# Minibinder variants against a Bacillales FeoA-like protein

A binder at this site must cover hydrophobic side chains and exposed backbone while accommodating the charged residues among them, mostly arginines. The target is a ferrous iron transporter FeoA-like domain-containing protein from Bacillales, and the binder is a 93-residue minibinder. All structures and all changes in binding are computational predictions, unconfirmed by measurement.

Target sequence: MNLNQIQQNETFKIQDLTDLHPFVKRRLKDLGVYEGKEVKVIRYCPLGGPCLLECSGQRVGIRRKDTFCIKGARLS

Starting binder: GNGENLKIDFSPGPYPGAKYSKKEKKILKKIAKALRKKAKKLQKDKKLSAKEIVKKIYKKADKYFDQMLKQDNKNAYQIYGDLFEKAEKVLNQ

Predicted structure:
């Protein structure tokens, strides 16, 4: 399943980032956001704004379009 | 619209949980100032709704995000989230 399907306050394990543009994938990996990481969806900003995630105690904003390219499994 | 009544706060000070370097705080401060200036200009147009103003602010913030990605700024995603979260608070008034 893709990250875009994860609801507010749910936890998601990232399994596959190969569908991300290489530029985006590199920047996420530099942040420590990569395959095997668990993230929590804080919320989706309205009006097409970013998906706000918590990862390793840090808050990050992911473009809504990129959440369709982040594959994994819902954990909770 | 009701856009002229929005209270948009892009304060560049430290945010709860934010762990930015001195360089990143300067970048955030510059971007927040630019977005605040844009928001004030947009609020003078009484025909714009709050939603329309926020969408325009989102577009400008998105352009800054693209620039940060091109400059290899590894905290671009945190700064992006912070800027949009501040813009979103306008919609909850």
């Amino acid at each position: 399943m893709n990250l875009n399907q994860i609801q507010q306050n749910e936890t998601f394990k990232i399994q596959d980032l190969t569908d991300l543009h290489p530029f985006v994938k590199r920047r996420l990996k530099d942040l420590g956001v990569y395959e095997g990481k668990e993230v929590k969806v804080i919320r989706y900003c309205p009006l097409g704004g970013p998906c706000l995630l918590e990862c390793s105690g840090q808050r990050v904003g992911i473009r809504r379009k990129d959440t369709f390219c982040i594959k994994g499994a819902r954990l909770s | 619209g009701n856009g002229e009544n929005l209270k948009i706060d892009f304060s560049p000070g430290p945010y709860p949980g934010a762990k930015y370097s001195k360089k990143e705080k300067k970048i955030l401060k510059k971007i927040a100032k630019a977005l605040r200036k844009k928001a004030k200009k947009l609020q003078k147009d009484k025909k714009l709704s709050a939603k329309e103003i926020v969408k325009k602010i989102y577009k400008k913030a998105d352009k800054y995000f693209d620039q940060m990605l091109k400059q290899d700024n590894k905290n671009a995603y945190q700064i992006y989230g912070d800027l949009f979260e501040k813009a979103e608070k306008v919609l909850n008034q």

Substitutions are always in the binder. Each trial modifies the incumbent, the best design so far, and is compared with it. Substitutions carry forward only when a variant becomes the incumbent.

Trial 1. p.Tyr77Glu/p.Phe84Asp is predicted to impair binding. Two aromatic residues in binder helix 3 become acids. Losing hydrophobic surface may be the cost, but neither this variant nor the start can be placed reliably on the target.

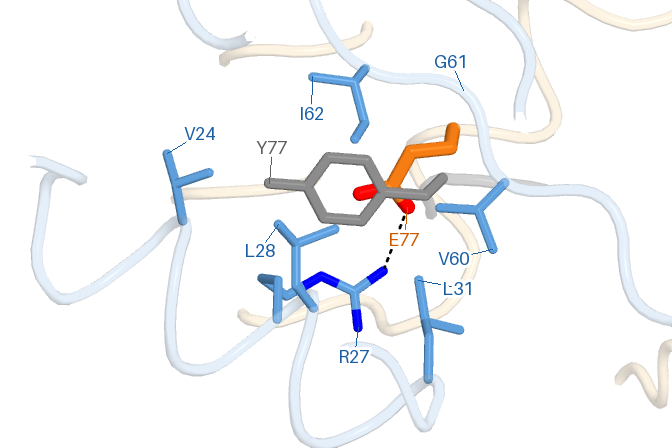
The p.Tyr77Glu site, with the old side chain in gray, the new one in orange, and target residues including Val24, Arg27 and Leu28 in blue. Throughout, dashed lines are the polar contacts of just the one model drawn; the text counts only contacts that most of the models share.

Trial 2. p.Gly81Ala leaves computed binding about the same. The added methyl group on helix 3 only grazes target Leu52, Arg59, Val60 and Gly61, perhaps too lightly to matter. The start remains the incumbent.

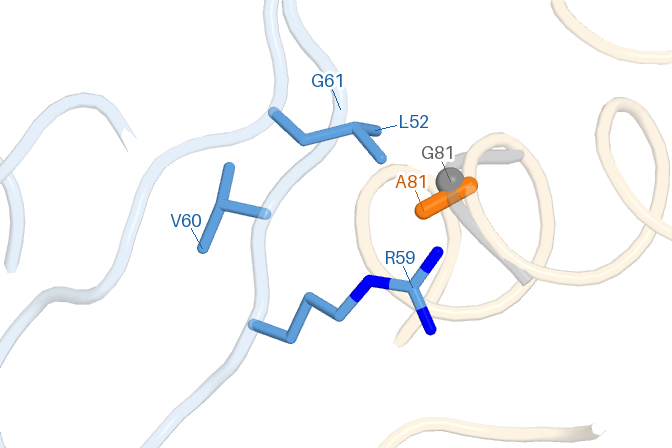
p.Gly81Ala with target Leu52, Arg59, Val60 and Gly61.

Trial 3. With p.Lys51Trp, computed binding goes down. A bulky aromatic group replaces a flexible, charged side chain in binder helix 2, but there is no dependable model of the complex to explain the loss.

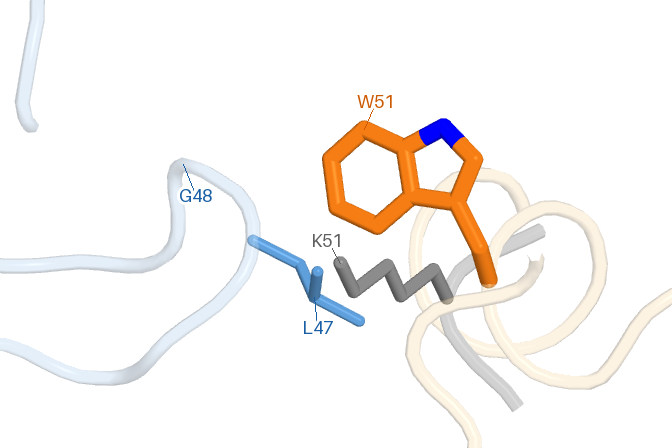
p.Lys51Trp near target Leu47 and Gly48, with the old binder superimposed on the new pose.

Trial 4. The predicted effect of p.Lys74Gln/p.Phe84Leu is negative. A binder loop loses a positive charge and helix 3 loses an aromatic ring. The binding geometry is uncertain, and either change could be responsible.

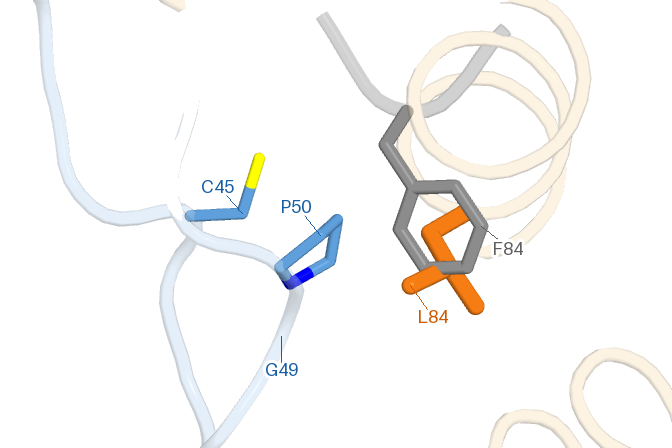
p.Phe84Leu with target Cys45, Gly49 and Pro50.

Trial 5. p.Tyr58Ala/p.Gln78Ser makes the design less likely to bind, by the model. Side chains shrink in both helix 2 and helix 3, which may remove packing surface, though no reliable contacts are available to support this.

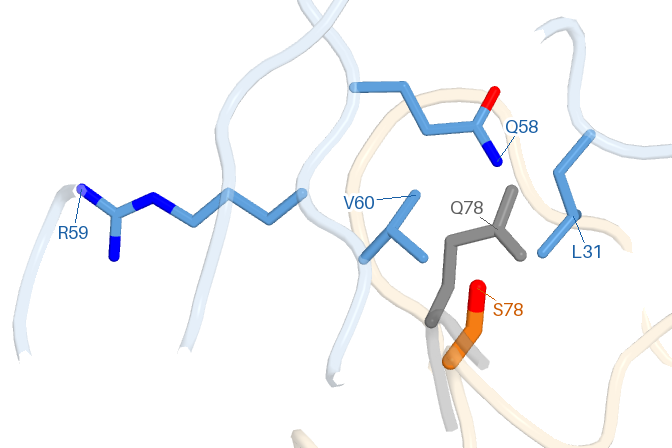
p.Gln78Ser with target Leu31, Gln58, Arg59 and Val60.

Trial 6. p.Asp66Asn has essentially no predicted effect. An acid in binder helix 2 becomes an amide of similar size, and the binder's placement stays unresolved.

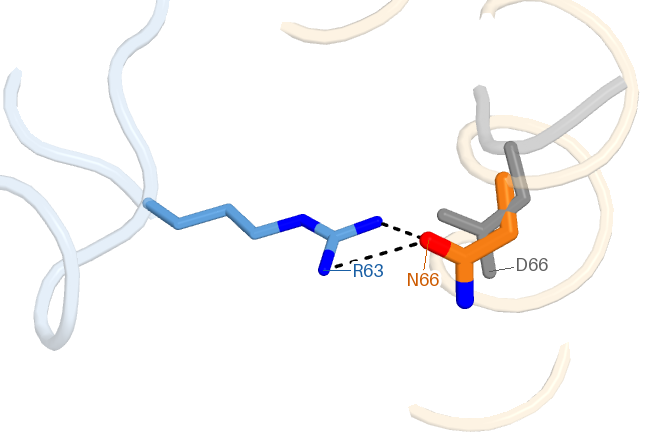
Binder p.Asp66Asn beside target Arg63.

Trial 7. p.Tyr77Arg/p.Gly81Ile is predicted to destabilize the complex. Helix 3 gains a positive charge and a branched side chain. Repulsion from target arginines and crowding are both conceivable, but the structures are too uncertain to judge.

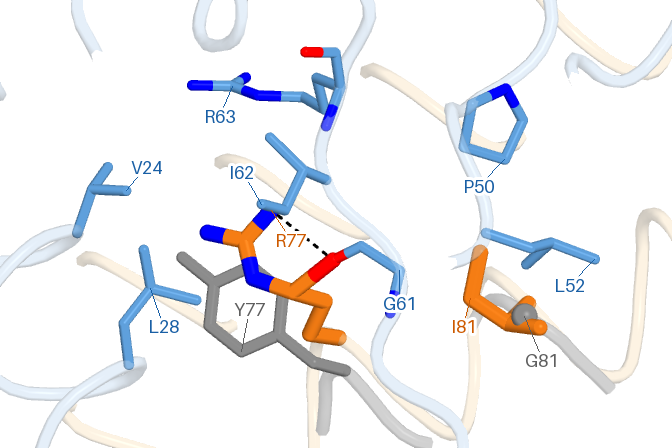
p.Tyr77Arg/p.Gly81Ile with target residues including Val24, Leu28, Leu52 and Arg63.

Trial 8. With p.Glu88Lys/p.Leu91Phe, computed binding goes up, and the variant becomes the incumbent. The binder now has a well-defined placement, with Lys88 of strand 2 against target Arg43 and Phe91 against target Pro46. Aromatic rings often pack well on proline, which could account for some of the gain, but neither substitution is tested alone.

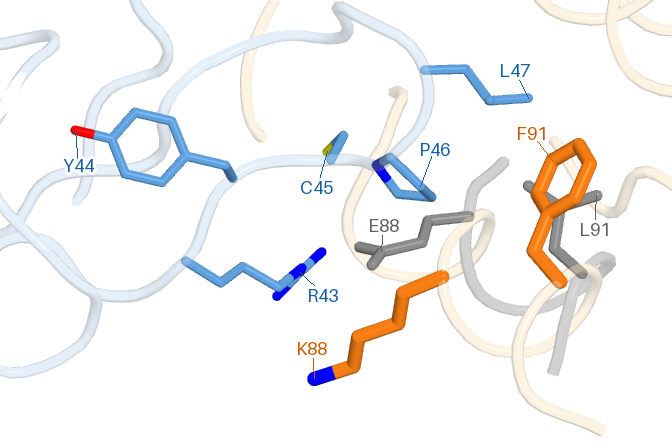
p.Glu88Lys/p.Leu91Phe with the target segment from Arg43 to Leu47.

Trial 9. p.Tyr77Leu is predicted to improve binding greatly and is carried forward. The tyrosine hydrogen-bonds to the backbone of target Val24 and touches Arg27, Leu28, Leu31, Val60 and Ile62. Leucine keeps the packing with Arg27, Leu28 and Val60, as well as the main-chain hydrogen bond to target Gly61, while binder Phe65 now reaches Val24. Position 77 thus makes fewer contacts, so the gain probably reflects fit: a smaller, wholly nonpolar side chain may seat more easily between the target's helix and strand.

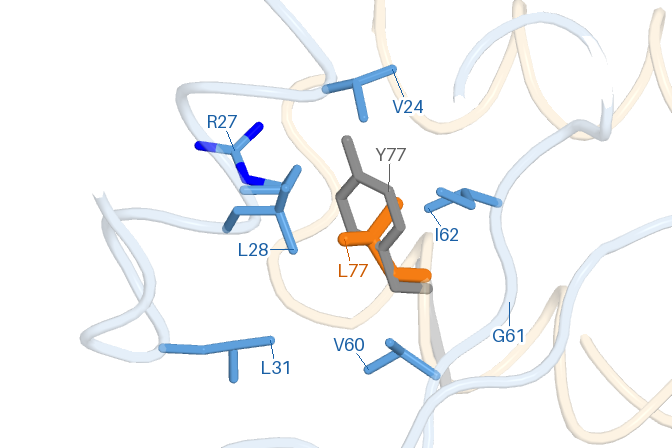
p.Tyr77Leu with target residues including Arg27, Leu28, Val60 and Gly61.

Trial 10. p.Asp62Tyr sends computed binding sharply down. Like the aspartate, the tyrosine lies against target Arg63, and it adds a hydrogen bond to the backbone of target Gly48. However, binder Tyr58, Phe65 and Gln78 lose their packing with target Pro46, Val24 and Val60, respectively. The large ring appears to gain a local bond at the expense of how both helices sit.

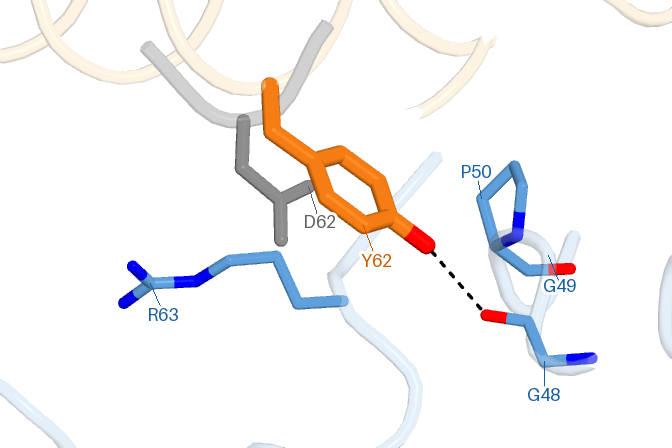
p.Asp62Tyr with target Gly48, Gly49, Pro50 and Arg63.

Trial 11. p.Lys51Arg/p.Tyr58Gln is predicted to impair binding. Binder Lys51 touches target Leu47, whereas arginine finds no lasting partner. Binder Tyr58 spans the target loop from Pro46 to Pro50 and hydrogen-bonds to the Pro46 backbone, but glutamine reaches only Gly48. New contacts, including binder Ile8 and Phe10 on Leu47, do not compensate. Poorer coverage of the loop by helix 2 is a plausible cause, with each substitution's share unknown.

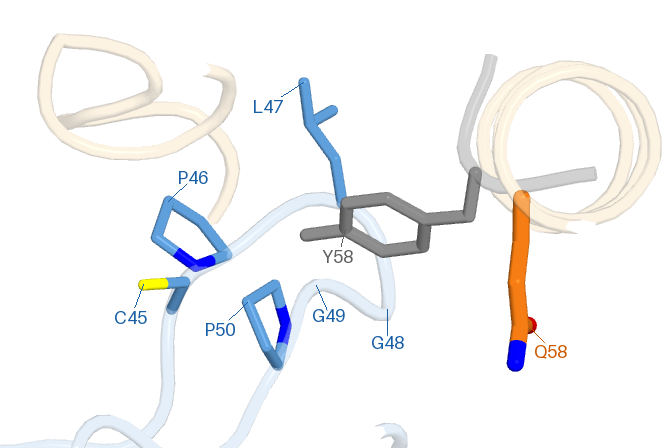
p.Tyr58Gln with target Cys45 through Pro50.

Trial 12. The predicted effect of p.Phe84Asp is strongly negative. The phenylalanine rests on target Cys45 and Pro50. Aspartate keeps Cys45, touches target Leu52 and forms a salt bridge with target Arg43, but leaves Pro50. Binder Tyr58 also loses its hold on target Pro46 and Leu47. The salt bridge probably cannot repay the cost of stripping water from a carboxylate on this nonpolar patch.

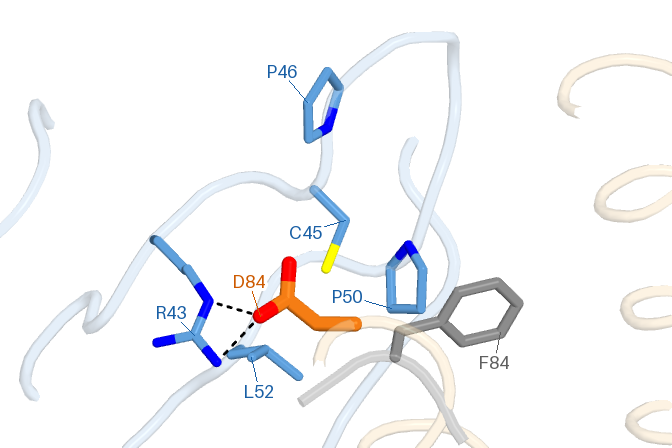
p.Phe84Asp with target residues including Arg43, Cys45, Pro50 and Leu52.

Trial 13. By the model, p.Tyr15Glu/p.Leu77Asn is less likely to bind. Binder Glu15 forms a salt bridge with target Arg59, where the tyrosine has no consistent contact. Binder Asn77 keeps target Leu28 and adds hydrogen bonding to the Gly61 backbone, but gives up leucine's packing with Arg27 and Val60. An amide may suit these nonpolar surroundings poorly, although Glu15 could also contribute to the loss.

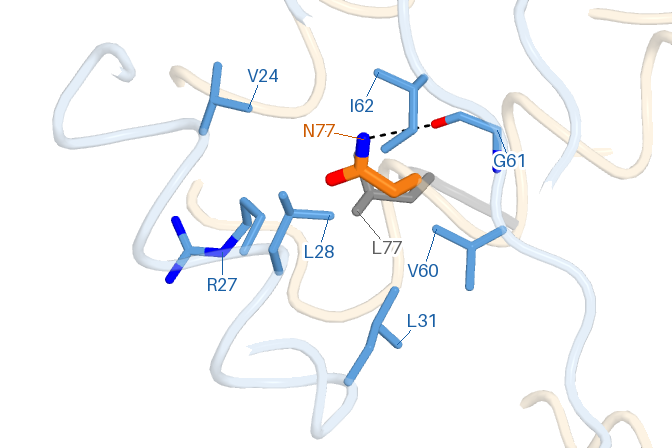
p.Leu77Asn with target residues including Arg27, Leu28, Val60 and Gly61.

Trial 14. p.Tyr58Leu is predicted to destabilize the complex. Leucine still touches target Leu47 and Gly48, but lacks tyrosine's backbone hydrogen bond and its packing with Pro46, Gly49 and Pro50. Elsewhere, binder Asp62 gains a salt bridge with target Arg63, while binder Asp72 approaches the like-charged target Asp30. The result suggests that this proline- and glycine-rich loop prefers a broad, flat ring, consistent with the paired substitutions in trials 5 and 11.

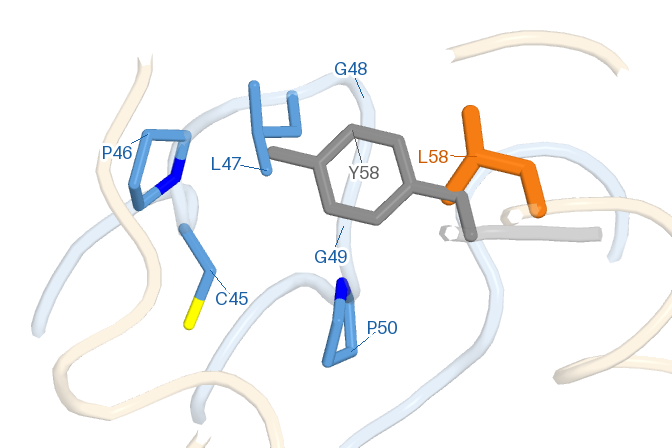
p.Tyr58Leu with target Cys45 through Pro50.

Trial 15. With p.Lys51Met, computed binding is about unchanged, and the incumbent keeps its lysine. Both side chains lie against target Leu47. The contact therefore seems to rely on a slender chain more than on charge, which would also fit the losses in the variants carrying the bulkier tryptophan or arginine.

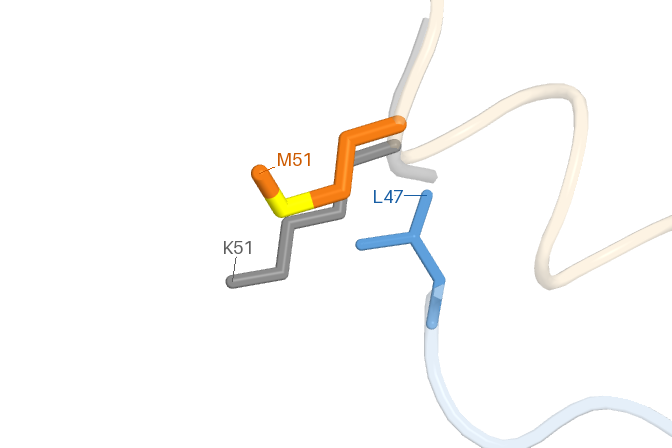
p.Lys51Met beside target Leu47.

Trial 16. p.Ala87Ser/p.Lys89Val is predicted to stabilize the complex, and both substitutions join the incumbent. Neither alanine nor serine at binder position 87 engages the target steadily. Val89, unlike the lysine it replaces, packs against target Pro46, while binder Lys88 loses contact with target Arg43. The new nonpolar contact is a reasonable explanation, but no variant isolates it.

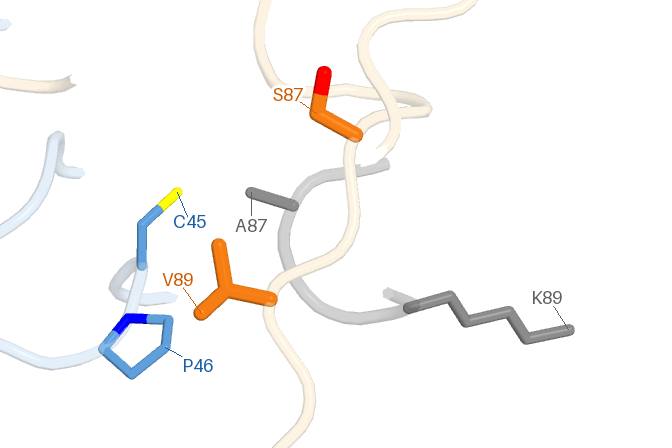
p.Ala87Ser/p.Lys89Val with target Cys45 and Pro46.

Trial 17. p.Val54Glu/p.Leu77Val is predicted to impair binding severely. Both positions keep their target partners, Leu47 for residue 54 and Arg27, Leu28, Val60 and Gly61 for residue 77, so their own contacts do not explain the drop. Binder Tyr58, however, loses packing with target Pro46 and Gly48, as does binder Gln78 with Val60. A charge beside Leu47, a shorter side chain at 77 and valine's weaker preference for helices are all possible causes.

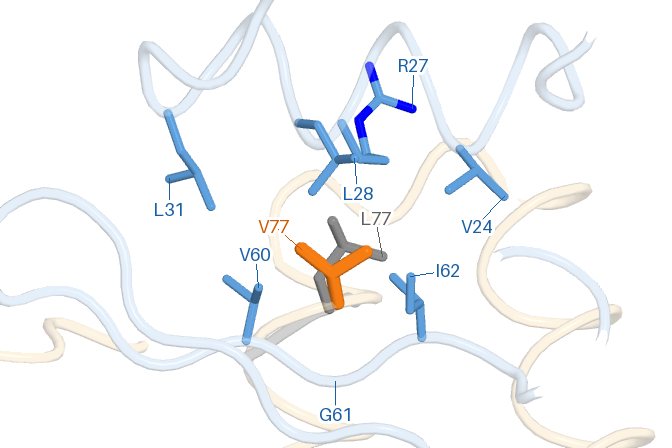
p.Leu77Val with target residues including Arg27, Leu28, Val60 and Gly61.

Trial 18. The predicted effect of p.Val54Ile/p.Phe84Ile is roughly neutral, so the incumbent stays. Binder Ile54 still meets target Leu47, and Ile84 retains the packing with target Cys45 and Pro50 and the backbone hydrogen bond to Arg43. Binder Tyr58 loses its hydrogen bond and some loop packing, perhaps offset by gains such as a hydrogen bond from binder Ser87 to Arg43. In this combination, position 84 does not need an aromatic ring.

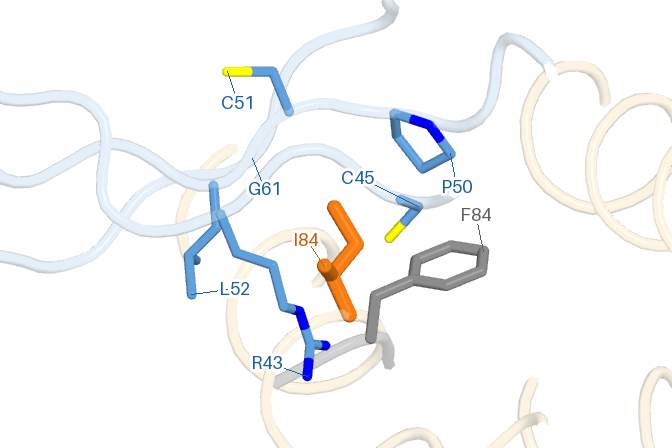
p.Phe84Ile with target residues including Arg43, Cys45, Pro50 and Leu52.

The best design overall is that of trial 16, p.Tyr77Leu/p.Ala87Ser/p.Glu88Lys/p.Lys89Val/p.Leu91Phe. Its computed binding is far better than that of the start, and its interface is modelled with confidence.

Final binder: GNGENLKIDFSPGPYPGAKYSKKEKKILKKIAKALRKKAKKLQKDKKLSAKEIVKKIYKKADKYFDQMLKQDNKNALQIYGDLFEKSKVVFNQ

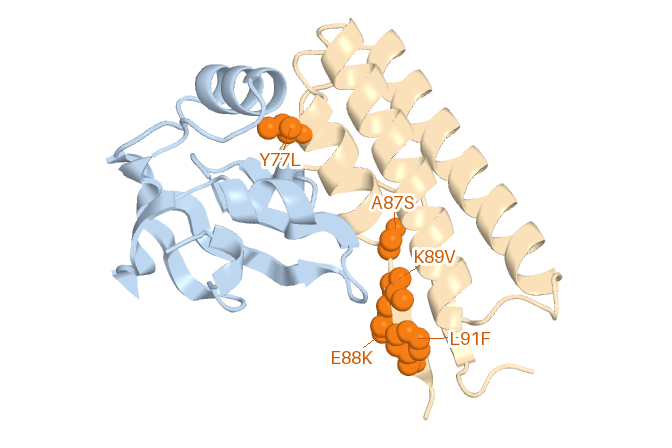
The whole final complex, with the target in pale blue, the binder in pale orange and the side chains that differ from the start as orange spheres.

The predictions favor a binder that fits nonpolar side chains onto two target patches. At the first, around target Arg27, Leu28 and Val60, they favor leucine at binder position 77, with its main chain bonded to target Gly61. Tyrosine does much worse there, and variants with glutamate, arginine, asparagine or valine also lose ground, though each carries a second substitution.

At the second patch, target Cys45 to Pro50, the predictions favor tyrosine at binder position 58 and a hydrophobic residue at 84. Phenylalanine serves at 84 and isoleucine is tolerated in one pairing, while leucine appears only in an unfavorable pair. Binder Val89 and Phe91, each introduced alongside another change, cover target Pro46 and Leu47 in the final model. Leu47 is also met by a slender chain at binder position 51 and a branched nonpolar one at 54.

In the final model, binder Asp66, Asp72 and Glu85 form salt bridges with target Arg63, Arg27 and Arg59, respectively, although no trial shows that they are required. The predictions argue against an acid at 84, a large ring at 51 or 62, and a smaller side chain at 58. More generally, they disfavor gaining a hydrogen bond or salt bridge at the price of established packing.